Student: A phenylalanine on one helix of the bacterial flagellar secretion chaperone FliS has several side chains of this minibinder gathered around it. FliS is our target, and these are the sequences.

Target: MYKKNAHELYKNVQITTTDKGRLLLMMYEGAIKFLRQAKSGLESNDIPKFCRFLSKAQAIIAELMNTLDFEKGGKIARDLDRLYDFMLFYLTEANLQRDAEKVQKVIELIDTIYSAYKEIIENQKESTKAVEEDKEDSSSEEKPSGRIEISL

Starting binder: MEEEILKELEEIKDELKSAIENGSSSPEELMDLLIKALKLLVKLAAKSPDGDSEIVQKGIDAFSEMLDLVYEVFRKKSQ

This is the structural model for those sequences.
Amino acid sequence: MYKKNAHELYKNVQITTTDKGRLLLMMYEGAIKFLRQAKSGLESNDIPKFCRFLSKAQAIIAELMNTLDFEKGGKIARDLDRLYDFMLFYLTEANLQRDAEKVQKVIELIDTIYSAYKEIIENQKESTKAVEEDKEDSSSEEKPSGRIEISL
Amino acid sequence: MEEEILKELEEIKDELKSAIENGSSSPEELMDLLIKALKLLVKLAAKSPDGDSEIVQKGIDAFSEMLDLVYEVFRKKSQ
């Protein structure tokens, strides 16, 4: 019970800890890599390659949907769930139509989300370091005689 | 700065609605607008402290509406 709710105030619909954040980023990176390989398969008329890597990417996107925390993420988690569902729908259309441009559009959607989570995770680490360093610097600057005397 | 990003996002929503109502938009144009909107929403969320702001919530609502509209257009075309 101690302090768990404070970290959950970041309200990252899919990120709660450093280990989960790194796993999340690896899932996005994997999905993007598989979609690029699937697109390459279409562009080279290698349909087995396209089907294999598209299926792998769809599985990652479905797993991303399964990792959403609707209790903590609220509306953001619900909207992200809808966006992932749209991606799966659009990839199914790309498969039926053998449409590499539809695959590219999903790559762009995922990359946008990936970049956002990567920045959030990196800012979390920098904010944690900055808070510790700011405490030291703030202690130096917070030499209002009353405050420091109380703390020490 | 967040209000400027939100206004830009809502302008994209209006552009997308108009393009759908006019019936002249290509599927590629609708997807480009949706992707642009997502990029703005991400930028808006990144600039807000912890994402609880009313401005971020309005941005999410605007994007959610755009997604529903685009999804409906593409489902009709796939039928």

Tutor: That is the target's Phe86, met by binder Met31 from helix 2 and Leu67, Val70, Tyr71 and Phe74 from helix 3. All structures here, and the effect of every mutation, come from computer prediction rather than measurement.

Student: Take M31I/S64A. Binder Met31 rests against target Phe86, Tyr90 and Lys105, and binder Ser64 hydrogen-bonds to target Asp79. Is the pair affinity-enhancing, affinity-reducing or affinity-neutral?

Tutor: Affinity-reducing, by prediction, so the start remains the best design so far. The variant has no reliable placement on the target. Isoleucine is shorter and stiffer than methionine, and alanine has no hydroxyl, so either mutation could be responsible.

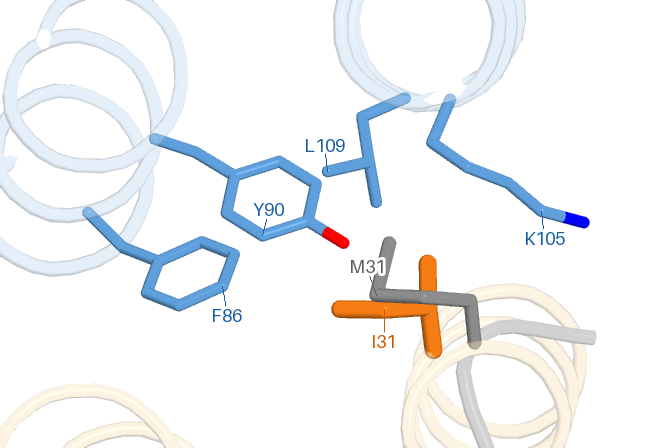
M31I with target Phe86, Tyr90, Lys105 and Leu109; close-ups show the old side chain gray, the new one orange and target residues blue. Here and below, any dashes link polar atoms that lie close in one sampled model; the discussion ignores those that don't recur across predictions.

Student: Binder Ala45, in helix 2, and Asp52, in a loop, make no consistent target contact. Is A45I/D52N tolerated without loss of affinity?

Tutor: Yes, and predicted affinity even improves greatly, so both are carried forward. Ile45 reaches target Ala6, Leu9 and Tyr10, and binder Tyr71 gains contact with target Arg82. Asn52 stays clear. The larger hydrophobic side chain plausibly engages the target's N-terminal helix, but removing a negative charge could also matter.

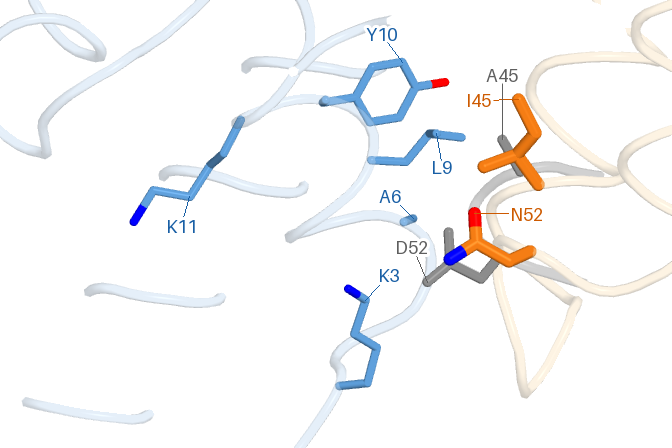
A45I/D52N with target Lys3, Ala6, Leu9, Tyr10 and Lys11.

Student: Next door, binder Ala46 just grazes target Ala6. After A46L, how well does it bind?

Tutor: Probably better than before, the prediction says, and this becomes the best design so far. Leu46 lies against target Glu119 and Ile120, apparently covering nonpolar surface beyond alanine's reach. The gain comes although binder Leu38 loses target Ile113 and binder Ile45 loses target Ala6.

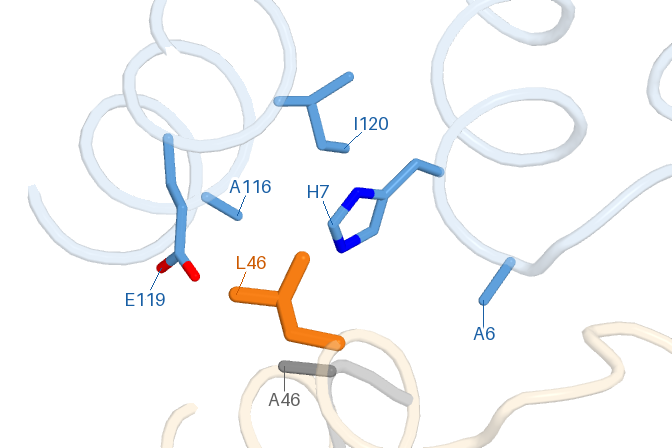
A46L with target Ala6, His7, Ala116, Glu119 and Ile120.

Student: Binder Asp50, in the loop, has no regular partner, while Ser78, late in helix 3, touches target Phe89. How would you categorise D50S/S78R?

Tutor: Strongly affinity-reducing in the prediction, so neither is kept. Arg78 retains target Phe89 and forms a salt bridge with target Glu93, while Ser50 brushes the target's N-terminus. Binder Tyr71 loses target Arg82, but the contacts hardly explain so large a drop, and neither mutation can be singled out.

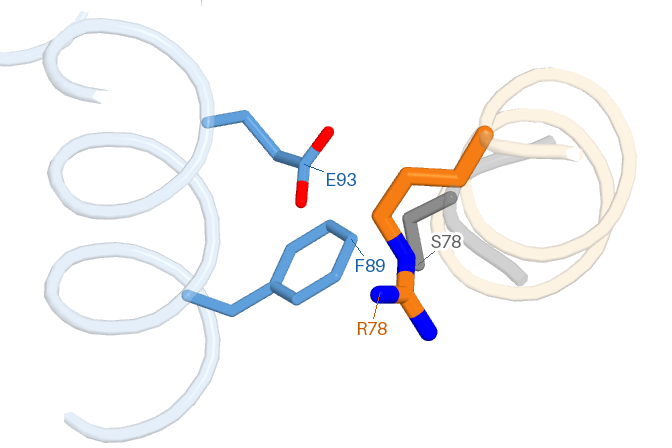
S78R with target Phe89 and Glu93.

Student: Binder Val42, in helix 2, sits against target Thr112 and Ala116. Is V42T tolerated?

Tutor: No, predicted affinity falls, and valine stays. Thr42 keeps target Ala116 and hydrogen-bonds to target Tyr10, but leaves Thr112. Binder Leu38 regains target Ile113, while binder Phe63 loses target Leu83. Swapping a methyl for a hydroxyl may unsettle the packing in this particular design.

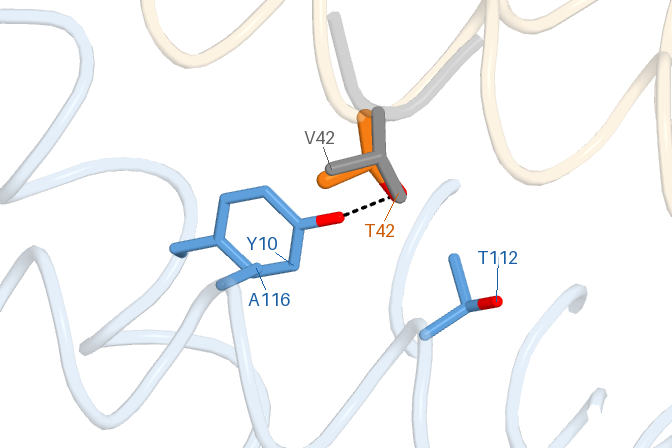
V42T with target Tyr10, Thr112 and Ala116.

Student: Binder Asp61, in helix 3, forms a salt bridge with target Lys75. How is binding after D61M?

Tutor: Probably about as good as before, by prediction, and the mutation is not adopted. Met61 only skims target Lys75, and binder Leu38 picks up target Ile113. The salt bridge seems dispensable, perhaps because water competes for such charges.

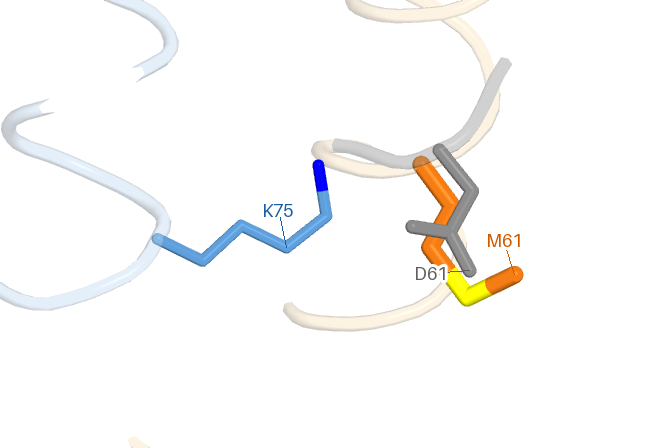
D61M with target Lys75.

Student: Beside it, binder Ile60 contacts target Ile76. Which category does I60L fall into?

Tutor: It is predicted to be affinity-enhancing, and joins the best design so far. Leu60 touches both Lys75 and Ile76 of the target, although binder Ser64 loses its hydrogen bond to target Asp79. Leucine branches farther from the backbone and favors helices, which may help it fit against the lysine's hydrocarbon stem.

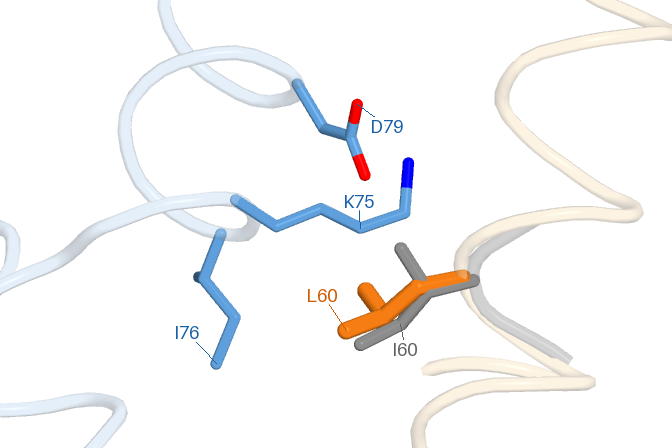
I60L with target Lys75, Ile76 and Asp79.

Student: Binder Gly51, in the loop, makes a backbone hydrogen bond with target Lys4, and binder Leu67 lies against target Arg82, Leu83 and Phe86. Does affinity survive G51I/L67I?

Tutor: Yes, predicted affinity is about unchanged, and neither is retained. Ile51 trades the hydrogen bond for contact with target Leu9, and Ile67 keeps target Arg82 and Leu83 but loses Phe86. Binder Ile45, Asp61 and Phe63 gain packing against target Ile76, Lys75 and Asp79, respectively. Gains and losses may cancel.

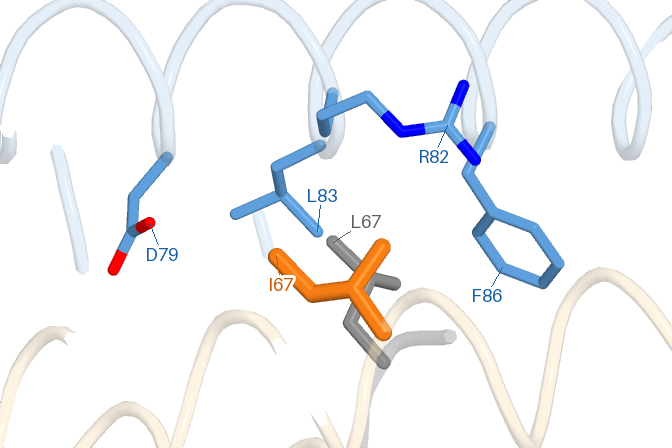
L67I with target Asp79, Arg82, Leu83 and Phe86.

Student: Binder Met31 still meets target Phe86, Tyr90 and Lys105, and binder Val42 meets target Thr112 and Ala116. How well does it bind after M31V/V42T?

Tutor: Probably far less well, according to the prediction, so both are dropped. Val31 keeps the same neighbors, while Thr42 holds only target Ala116. Binder Glu28 pairs with target Lys102 but nears the like charge of target Asp99, and binder Ser64 again bonds to target Asp79. Less hydrophobic bulk may be the cost, though this pair cannot show where.

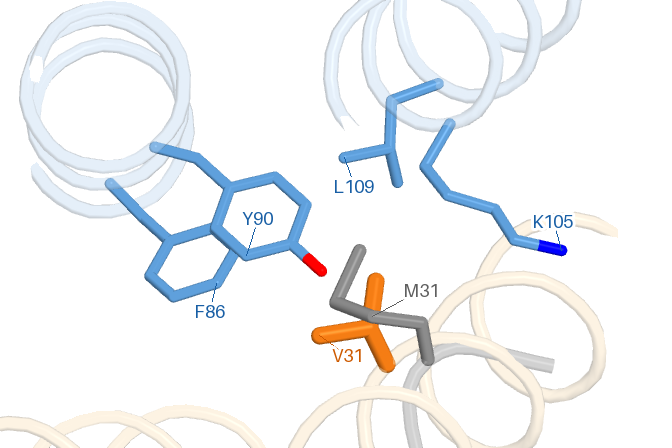
M31V with target Phe86, Tyr90, Lys105 and Leu109.

Student: Then categorise V42T alone, now with Leu60 in the binder. The valine again starts against target Thr112 and Ala116.

Tutor: Affinity-neutral in this prediction, and valine stays. Thr42 touches target Ala116, without Thr112 or the Tyr10 hydrogen bond. Threonine's similar shape may suffice here, so its earlier penalty seems to depend on the surrounding design.

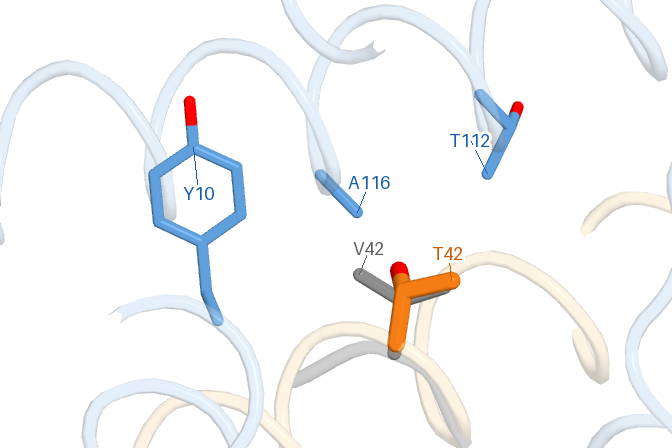
V42T with target Tyr10, Thr112 and Ala116.

Student: And is M31V alone tolerated, replacing the methionine against target Phe86, Tyr90 and Lys105?

Tutor: No, affinity is predicted to drop, though less than with the pair, and methionine stays. Val31 has the same partners. Binder Glu28 pairs with target Lys102, binder Leu46 touches target Glu119, binder Ser64 bonds to target Asp79, and binder Asp32 escapes the like charge of target Glu108, yet these do not compensate. A long, flexible side chain probably fills the space by the aromatic rings better than a short, branched one, which also fits the isoleucine variant.

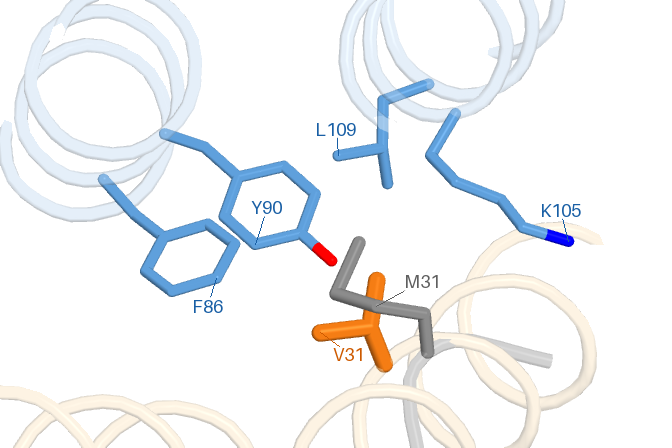
M31V with target Phe86, Tyr90, Lys105 and Leu109.

Student: Binder Ser64 now only brushes target Lys75 and Asp79. What binding do you expect after S64R?

Tutor: Probably much the same as before, by prediction, so serine remains. Arg64 lies along target Asp79 and Arg82, forming a salt bridge with the first while approaching the positive charge of the second. Attraction and repulsion may offset each other.

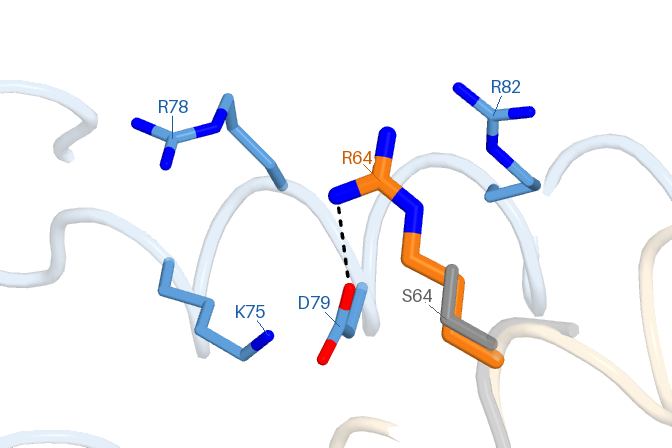
S64R with target Lys75, Arg78, Asp79 and Arg82.

Student: Binder Pro49, in the loop, makes glancing contact with target Asn5. How do you classify P49L?

Tutor: As affinity-neutral in the prediction, and it is not kept. Leu49 skims target Tyr2, Lys3, Asn5 and His7 without settling against any, so it probably buries little surface.

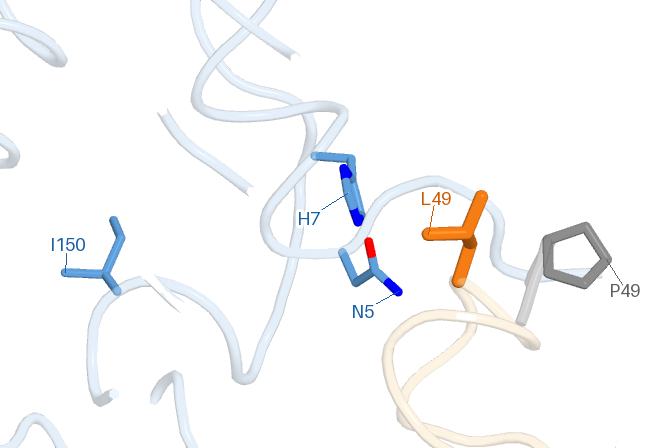
P49L with target Asn5, His7 and Ile150.

Student: Binder Lys39, in helix 2, leans on target Thr112, and binder Phe63, in helix 3, on target Leu83. Is K39L/F63E tolerated?

Tutor: No, predicted affinity falls sharply, and both are discarded. The variant has no dependable bound arrangement. Putting a charge against a leucine is a plausible cause, since burying it means stripping away water, but two positions change together.

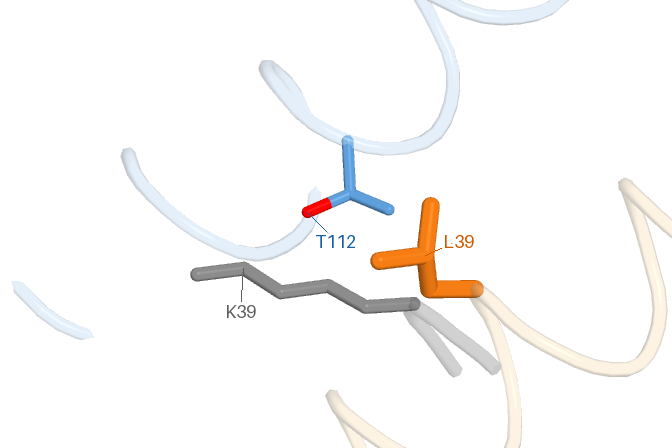
K39L with target Thr112.

Student: How well does it bind with only K39L, replacing that lysine on target Thr112?

Tutor: Probably less well than the best design so far, the prediction says, so lysine stays. Leu39 still touches target Thr112, leaving the loss unexplained by contacts. The drop is smaller than the pair's, which suggests F63E adds harm of its own.

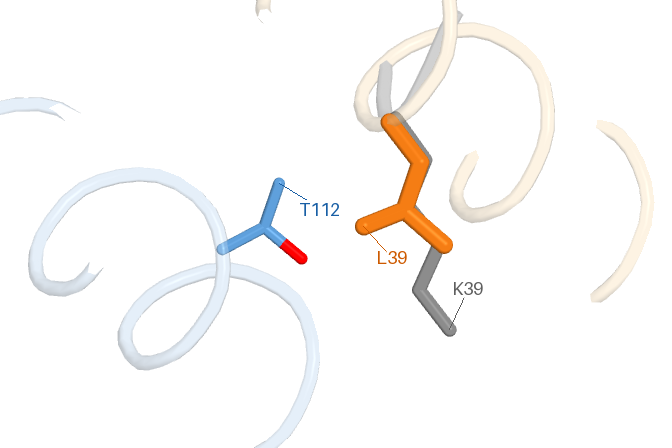
K39L with target Thr112.

Student: Binder Met31 has its partners Phe86, Tyr90 and Lys105 on the target, while binder Asp32 forms a salt bridge with that lysine, close to target Glu108. Which category for M31E/D32E?

Tutor: Strongly affinity-reducing, as predicted, and neither is kept. No trustworthy placement emerges. Glu31 would put a charge against aromatic rings, which seems more disruptive than lengthening the acid at 32, though neither appears alone.

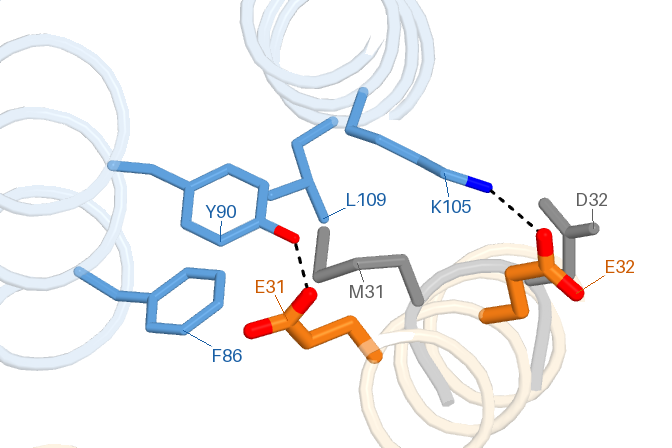
M31E/D32E with target Phe86, Tyr90, Lys105 and Leu109.

Student: Which design is best overall?

Tutor: The one carrying A45I/A46L/D52N/I60L, with a confidently modelled interface and far better predicted binding than the start.

Final binder: MEEEILKELEEIKDELKSAIENGSSSPEELMDLLIKALKLLVKLILKSPDGNSEIVQKGLDAFSEMLDLVYEVFRKKSQ

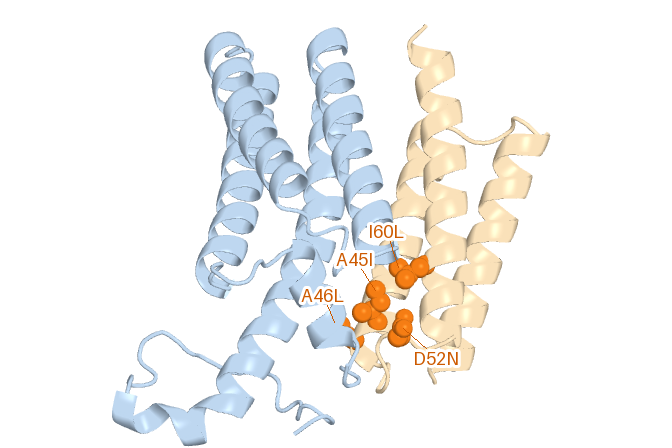
The whole final complex, with the target pale blue, the binder pale orange and side chains that differ from the start as orange spheres.

Student: So what does this target want from a binder?

Tutor: The predictions favor a broad hydrophobic face. Binder Met31, Leu67, Val70, Tyr71 and Phe74 surround target Phe86, with the two aromatics also covering target Phe89. Binder Ile35, Leu38, Val42 and Phe63 cover the stretch formed by target Leu83, Leu109, Thr112, Ile113 and Ala116. Leucine is favored at binder 46, by target Ala116 and Ile120, and at 60, by target Lys75 and Ile76. Ile45 and Asn52 help as a pair, though neither holds a steady contact in the final model.

Binder Asp32, Asp61 and Asp68 pair with target Lys105, Lys75 and Arg82, but the bridge from 61 looks optional, and variants adding bridges bring no predicted gain. The predictions favor keeping methionine at binder 31, lysine at 39, valine at 42 and phenylalanine at 63. They argue against short, branched side chains at 31, against D50S/S78R together and, less certainly, against charges at 31 or 63.